Shaping a nanobody against YbaB

An arginine on a strand of the target, the conserved DNA-binding protein YbaB from Amycolatopsis, meets two loops of a nanobody at once: one pairs with its backbone while the other rests against it. Nothing here comes from measurement; every structure and every effect on binding is predicted.

Target sequence: MDGQLRYRELTSALREIRDALTEVRGIADSPDGLIRATTDGHGRLLELELDPRIYRSSDSQALTTAIADTVHAAAEAAEAEIARIGGKLLTPSTGC

Starting nanobody: QVQLQESGGGLVMTGGSLRLSCAVSGRISDDYSAAWFRQAPGKEREFVSGMSGDGAGTYSADSVKDRFTISRDKTKNTVYLQMNSLKPEDTAVYYCAAGQRPGYVVFLGPKLYDYWGQGTQVTVSS

Co-folded model of the target and the binder:
Amino acid sequence: MDGQLRYRELTSALREIRDALTEVRGIADSPDGLIRATTDGHGRLLELELDPRIYRSSDSQALTTAIADTVHAAAEAAEAEIARIGGKLLTPSTGC
Amino acid sequence: QVQLQESGGGLVMTGGSLRLSCAVSGRISDDYSAAWFRQAPGKEREFVSGMSGDGAGTYSADSVKDRFTISRDKTKNTVYLQMNSLKPEDTAVYYCAAGQRPGYVVFLGPKLYDYWGQGTQVTVSS
Repeated sequence: MDGQLRYRELTSALREIRDALTEVRGIADSPDGLIRATTDGHGRLLELELDPRIYRSSDSQALTTAIADTVHAAAEAAEAEIARIGGKLLTPSTGC
Repeated sequence: QVQLQESGGGLVMTGGSLRLSCAVSGRISDDYSAAWFRQAPGKEREFVSGMSGDGAGTYSADSVKDRFTISRDKTKNTVYLQMNSLKPEDTAVYYCAAGQRPGYVVFLGPKLYDYWGQGTQVTVSS
């Protein structure tokens, strides 16, 4: 009896995590607002938007660093939320 | 207890504009995430536009990208959806949703939003 309820709770939690992996969007903007990155719950880059004004600088190292930082910020936000959801849904109850 | 109340729906001509409001009341953190969903008759509820808990991250469905903008007024504790260049296919009941989530994250699925409004009808005539 208690095992059947626990099994249903676990199965439901796993479905919710699976759905969140595809339905979460981590989003970050660069400080100047010219770069926006969007990732999913796996941390995969889904969208990268570059305002045309980003090309007024010829410093390719600064540009690549700004892009990488923005992508990492978006991915970190999405992955942290998935970890939080997983921790909330899969943490065993203290009753066991 | 958290309550969400949508307003601002109505009848509008194709190409017109409308602004929906979602008044948020009750005990919710200052950094709640918010989103708008819509449901046309005979269809599933679909994601329209969402905002992260800190309000800086926004994401919109491709069908409304560049036409719809989500925003929030923290002073009034109200979430808005500005709808421009409206089309007949935008006709639906629009629902406001909110959840307690950290910043820079938007959810496209309804299951992770804890609070829902009753909906407001938007009708776009041709």

Numbering runs sequentially along each chain and follows no antibody scheme. The arginine is target R25. In the nanobody's CDR3 loop, Y104, V106 and L108 form backbone hydrogen bonds with target I27, R25 and E23, while R101, V105 and F107 meet the target helix bearing E81. Y59 in CDR2 lies against target R25 and T38, and framework K65 forms a salt bridge with target E47. Each trial mutates the incumbent, the best nanobody so far.

Trial 1. Problem: What happens to binding if we go with Y104R+G109S? Solution: It is predicted to improve greatly. R104 keeps the backbone bond to target I27, now also packs against that residue, and pairs its positive charge with target D29. S109 rests on target E23, which glycine only grazed. The salt bridge is a plausible source of the gain, though either mutation could contribute. Both carry forward.

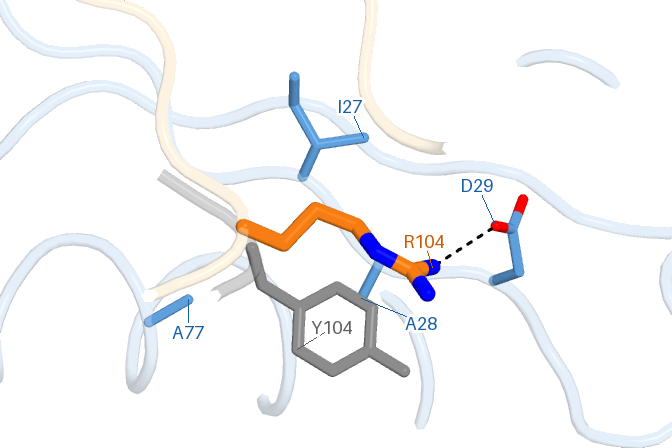
Y104R near target I27, D29 and A77, with the old side chain gray, the new one orange and target residues blue. Here and below, any dashes link polar atoms that lie close in one sampled model; some don't hold up in repeat predictions, and the text doesn't count them.

Trial 2. Problem: If we swap in G57L+S109Y, does the nanobody hold the target any differently? Solution: Yes, its predicted hold is far weaker. In the incumbent, G57 of CDR2 skims target I27 and S109 sits against target E23. The variant cannot be placed reliably, so its contacts are unknown. Both mutations add bulk where room may be limited.

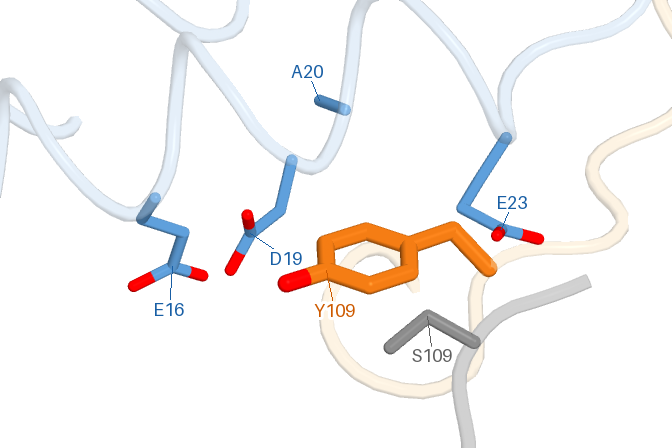
S109Y beside target D19, A20 and E23.

Trial 3. Problem: Is R101K+V105P an upgrade? Solution: No, it is a large predicted downgrade. R101 hardly reaches target E81, whereas V105 nestles against target V24, A77 and E81. No dependable binding arrangement emerges for the variant. Lysine preserves the charge, so suspicion falls more on proline, which could distort the stretch of CDR3 that pairs with the target strand.

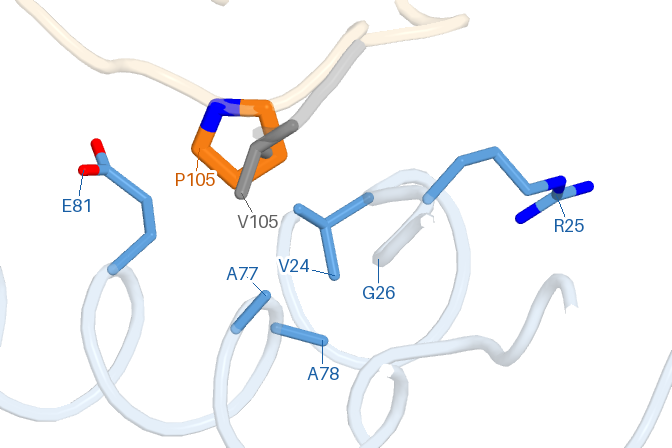
V105P among target V24, A77 and E81.

Trial 4. Problem: Does Y59D+L108W weaken or strengthen the association? Solution: It weakens it sharply in the model. The incumbent's Y59 hydrogen-bonds to target R25, and L108 packs against target E23 and R25. The variant's position is uncertain. Aspartate might attract the arginine, but it gives up the ring's packing surface, and tryptophan may fit poorly in leucine's place.

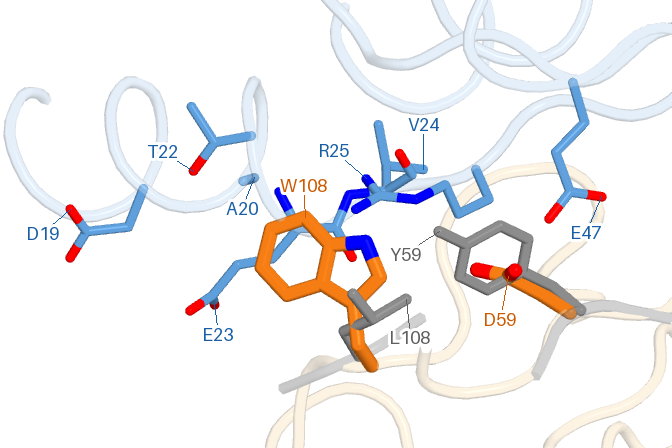
Y59D+L108W laid onto the incumbent's pose, near target E23, R25 and E47.

Trial 5. Problem: True or false: V105E+F107S binds less tightly than the incumbent. Solution: True, it is predicted to bind less tightly. E105 still touches target V24 and E81, but leaves target A77 and puts a negative charge beside that glutamate. S107 gives up most of phenylalanine's contact with target V24 and E81. Repulsion and lost packing probably outweigh the new contacts of nanobody R101 with target E81 and R84.

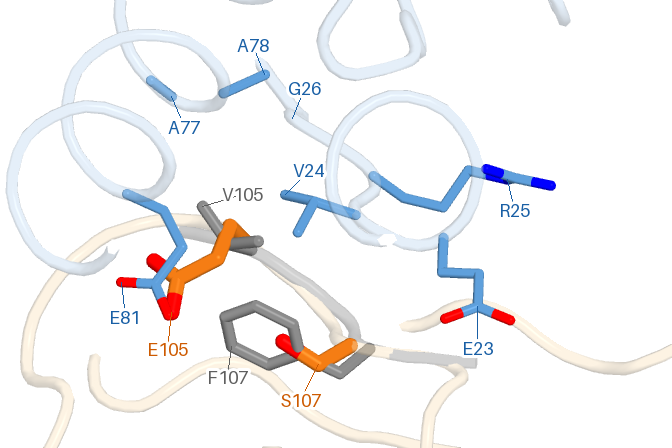
V105E+F107S with target V24, A77 and E81.

Trial 6. Problem: What happens to binding with Y59W+L108R? Solution: Predicted binding gets much weaker. Both original residues lie against target R25, and without them the model finds no convincing complex. Tryptophan stays aromatic but lacks tyrosine's hydroxyl, while arginine at 108 would bring a like charge toward target R25. Either could be responsible.

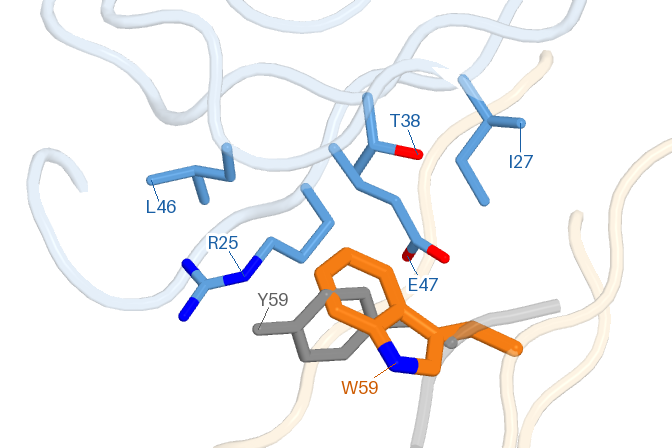
Y59W near target R25, T38 and E47.

Trial 7. Problem: If we swap in Y59K+R104M, does the nanobody's hold change? Solution: Yes, it is expected to lose much of its hold. The variant has no trustworthy placement, but the chemistry suggests why. Neutral methionine cannot replace the salt bridge from R104 to target D29, and lysine puts a positive charge where Y59 hydrogen-bonds to target R25.

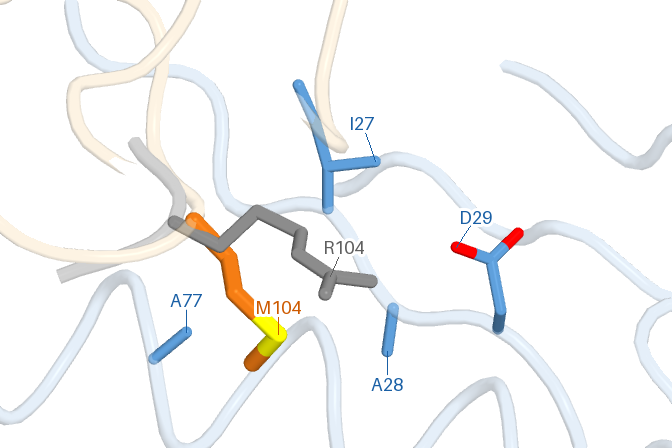
R104M laid onto the incumbent's pose, beside target I27 and D29.

Trial 8. Problem: Is R104K+S109D an upgrade? Solution: No, the prediction is a downgrade. K104 retains the backbone bond to target I27 but loses the packing there and the salt bridge to target D29. Positive charge alone seems insufficient, perhaps because arginine reaches farther with a broader tip. D109 touches target E23 as serine does, though an acid beside an acid may add to the cost.

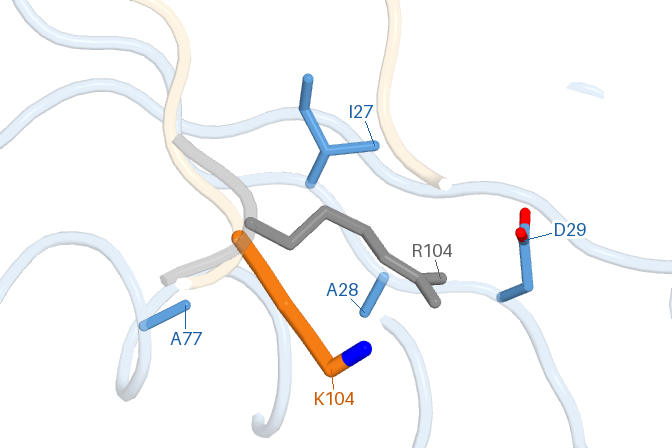
R104K with target I27, A28 and D29.

Trial 9. Problem: Does R101G+P102S weaken or strengthen the association? Solution: It strengthens it, by prediction. Glycine gives up only the faint contact of R101 with target E81. At 102, proline's packing against target R84 yields to a serine hydrogen bond with target E81. Elsewhere, nanobody K111 gains a salt bridge to target D19 and Y59 loses its hydrogen bond to target R25. The new polar contacts and a freer loop may explain the gain. This variant becomes the incumbent.

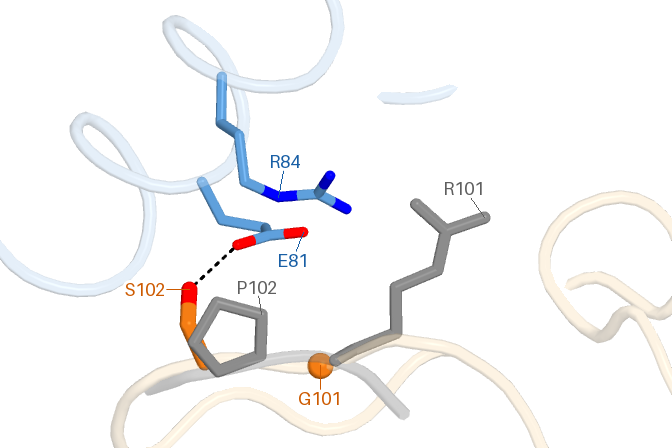
R101G+P102S beside target E81 and R84.

Trial 10. Problem: True or false: G57S+S102F binds less tightly than the incumbent. Solution: True, computed binding is weaker. F102 leans on target R84 and forfeits the hydrogen bond to target E81. S57 and F107 gain packing against target I27 and I85, respectively, but nanobody A56 loses its hydrogen bond to target R36 and R104 stops packing against target I27. The added contact apparently fails to repay these losses.

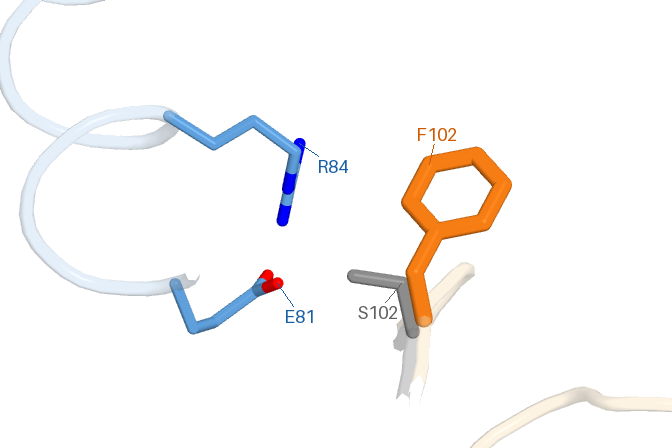
S102F near target E81 and R84.

Trial 11. Problem: What happens to binding if we go with G99R+F107V? Solution: It improves in the model. G99 has no lasting contact, whereas R99 forms a salt bridge with target E81. V107 only brushes the target, giving up phenylalanine's packing against target V24 and E81. Nanobody S102 adds a backbone hydrogen bond to target E81, Y59 regains its bond to target R25, and L112 meets target I85, although the K111 salt bridge and V106's packing against target I27 disappear. Removing the ring may open space for arginine, but the two effects cannot be separated. Both mutations carry forward.

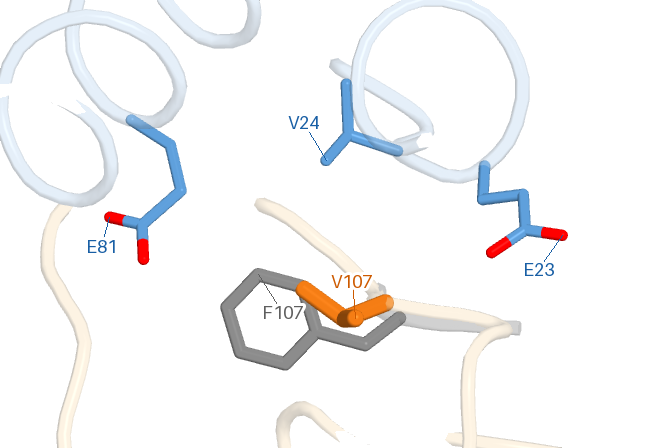
F107V with target E23, V24 and E81.

Trial 12. Problem: If we swap in Y59L+V105R, does the nanobody hold on any differently? Solution: Yes, its modelled hold is far poorer, with no reliable bound position. Y59 now covers target R25, T38 and E47, and leucine cannot supply its hydrogen bond. Arginine at 105 might complement target E81, but it could be too long for valine's place against target A77.

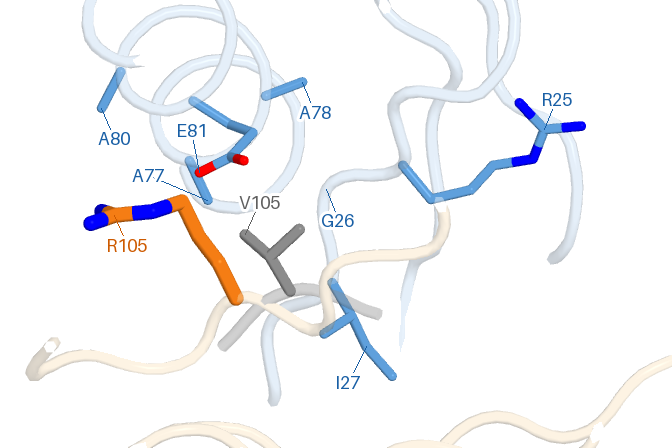
V105R near target A77, A78 and E81.

Trial 13. Problem: Is L108Y+S109I an upgrade? Solution: No, it is a steep computed downgrade. In the incumbent, both residues touch and hydrogen-bond to target E23, with L108 bonding through its backbone. The variant's contacts cannot be read with confidence. Isoleucine removes serine's hydroxyl, and two larger neighbors may crowd this end of the strand pairing.

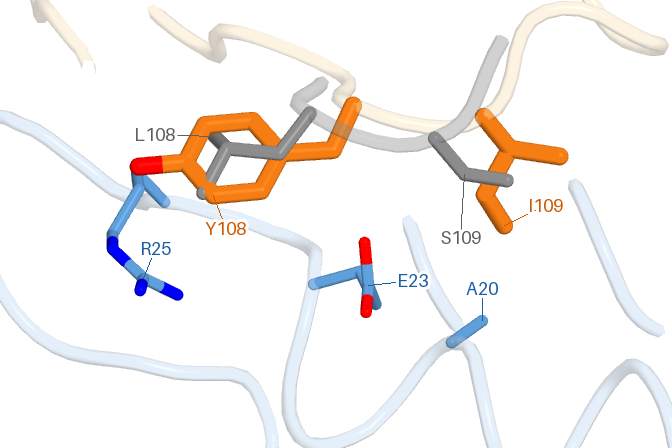
L108Y+S109I beside target A20, E23 and R25.

Trial 14. Problem: Does Y59N+V106D weaken or strengthen the association? Solution: It is predicted to weaken it severely, leaving no well-defined complex. V106 bonds to target R25 through its backbone, which aspartate could do in principle, but aspartate favors strand geometry much less than valine. Asparagine is also probably too small to reproduce the packing of Y59.

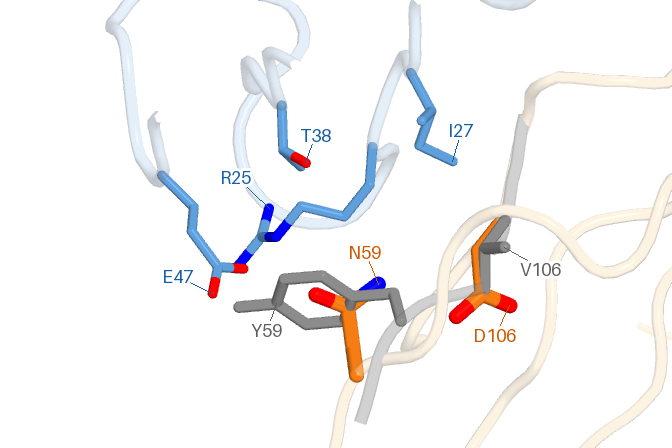
Y59N+V106D with target R25, I27, T38 and E47.

Trial 15. Problem: True or false: S102T+L108F binds less tightly than the incumbent. Solution: True, and the predicted drop is large. T102 keeps the backbone hydrogen bond to target E81 but loses the side-chain one. F108 makes the same kinds of contact with target E23 and R25 as leucine, while nanobody Y59 slips off target E47. These modest changes do not explain the size of the loss.

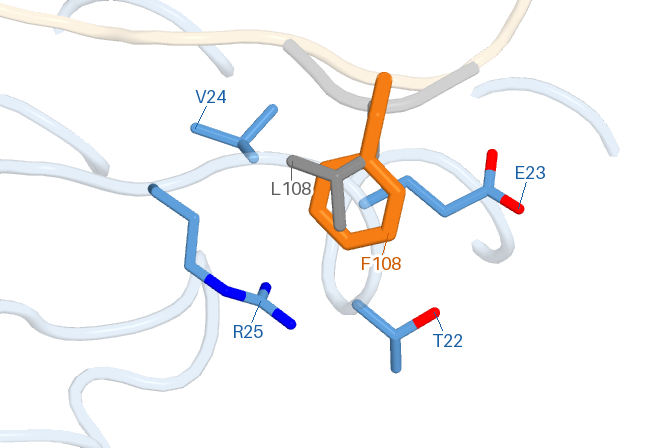
L108F near target E23, V24 and R25.

Trial 16. Problem: What happens to binding with T58M+R99L? Solution: It is expected to get weaker. Position 58 in CDR2 only skims target I27 and R36 with either side chain. L99 loses the salt bridge to target E81, and nanobody S102 loses its hydrogen bonds to the same glutamate. This suggests that R99 helps organize the polar contacts there.

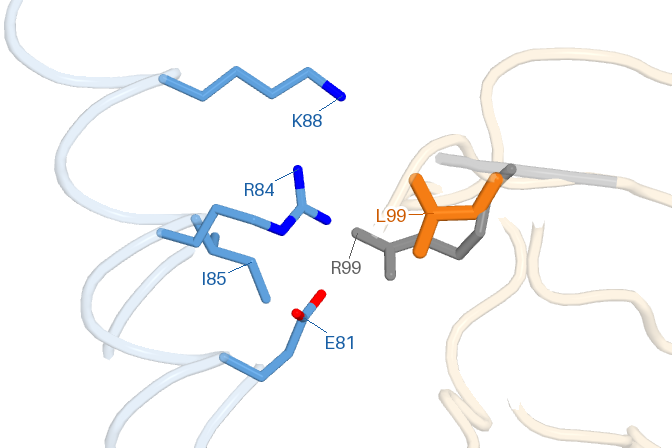
R99L with target E81, R84, I85 and K88.

Trial 17. Problem: If we swap in L108Q+L112F, does the nanobody hold the target any differently? Solution: Yes, its predicted hold loosens. Q108 keeps the backbone bond to target E23 but lacks leucine's packing against target E23 and R25. F112 trades target I85 for target E16 and A20. Nanobody K111 recovers its salt bridge to target D19, but Y59 and S109 lose their hydrogen bonds to the target, which suggests a poorer fit along the strand.

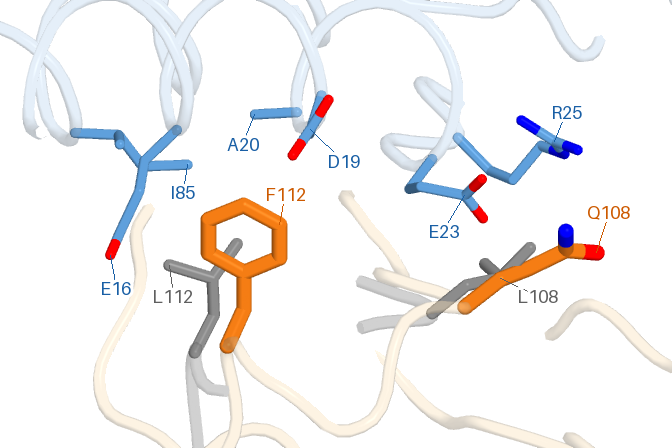
L108Q+L112F among target E16, A20, E23, R25 and I85.

The best design is the incumbent from trial 11. It carries G99R+R101G+P102S+Y104R+F107V+G109S, all in CDR3. Its interface is modelled with confidence, and it is predicted to bind far better than the starting nanobody.

Final nanobody: QVQLQESGGGLVMTGGSLRLSCAVSGRISDDYSAAWFRQAPGKEREFVSGMSGDGAGTYSADSVKDRFTISRDKTKNTVYLQMNSLKPEDTAVYYCAARQGSGRVVVLSPKLYDYWGQGTQVTVSS

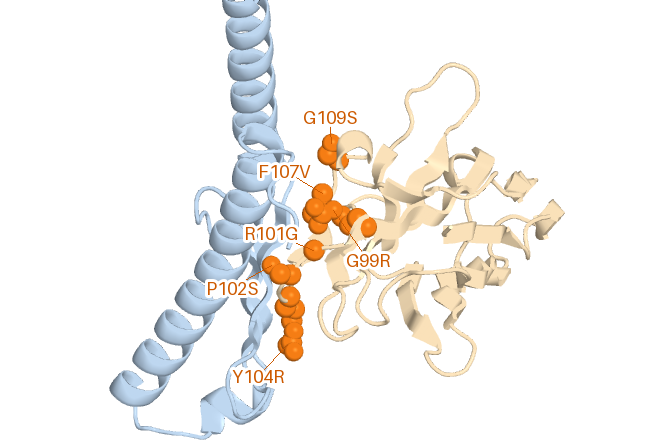
The whole final complex, with the target pale blue, the nanobody pale orange and side chains that differ from the start as orange spheres.

Because every trial pairs two mutations, the preferences of single positions are inferences. The predictions favor a CDR3 whose backbone at 104, 106 and 108 pairs with target I27, R25 and E23. Along that stretch, they favor arginine at 104 to reach target D29, compact valines at 105 and 106, leucine at 108, and a small hydroxyl side chain at 109 for target E23. Target E81 is best served by arginine at 99 and serine at 102, a setting in which 107 needs no ring. In CDR2, tyrosine at 59 offers target R25 both packing and a hydrogen bond.

The predictions argue against replacing nanobody Y59 or L108, since every variant that does so fares worse. They also disfavor proline or charge at 105, bulk or an acid at 109, and mutations that give up the salt bridges and hydrogen bonds to target D29 and E81.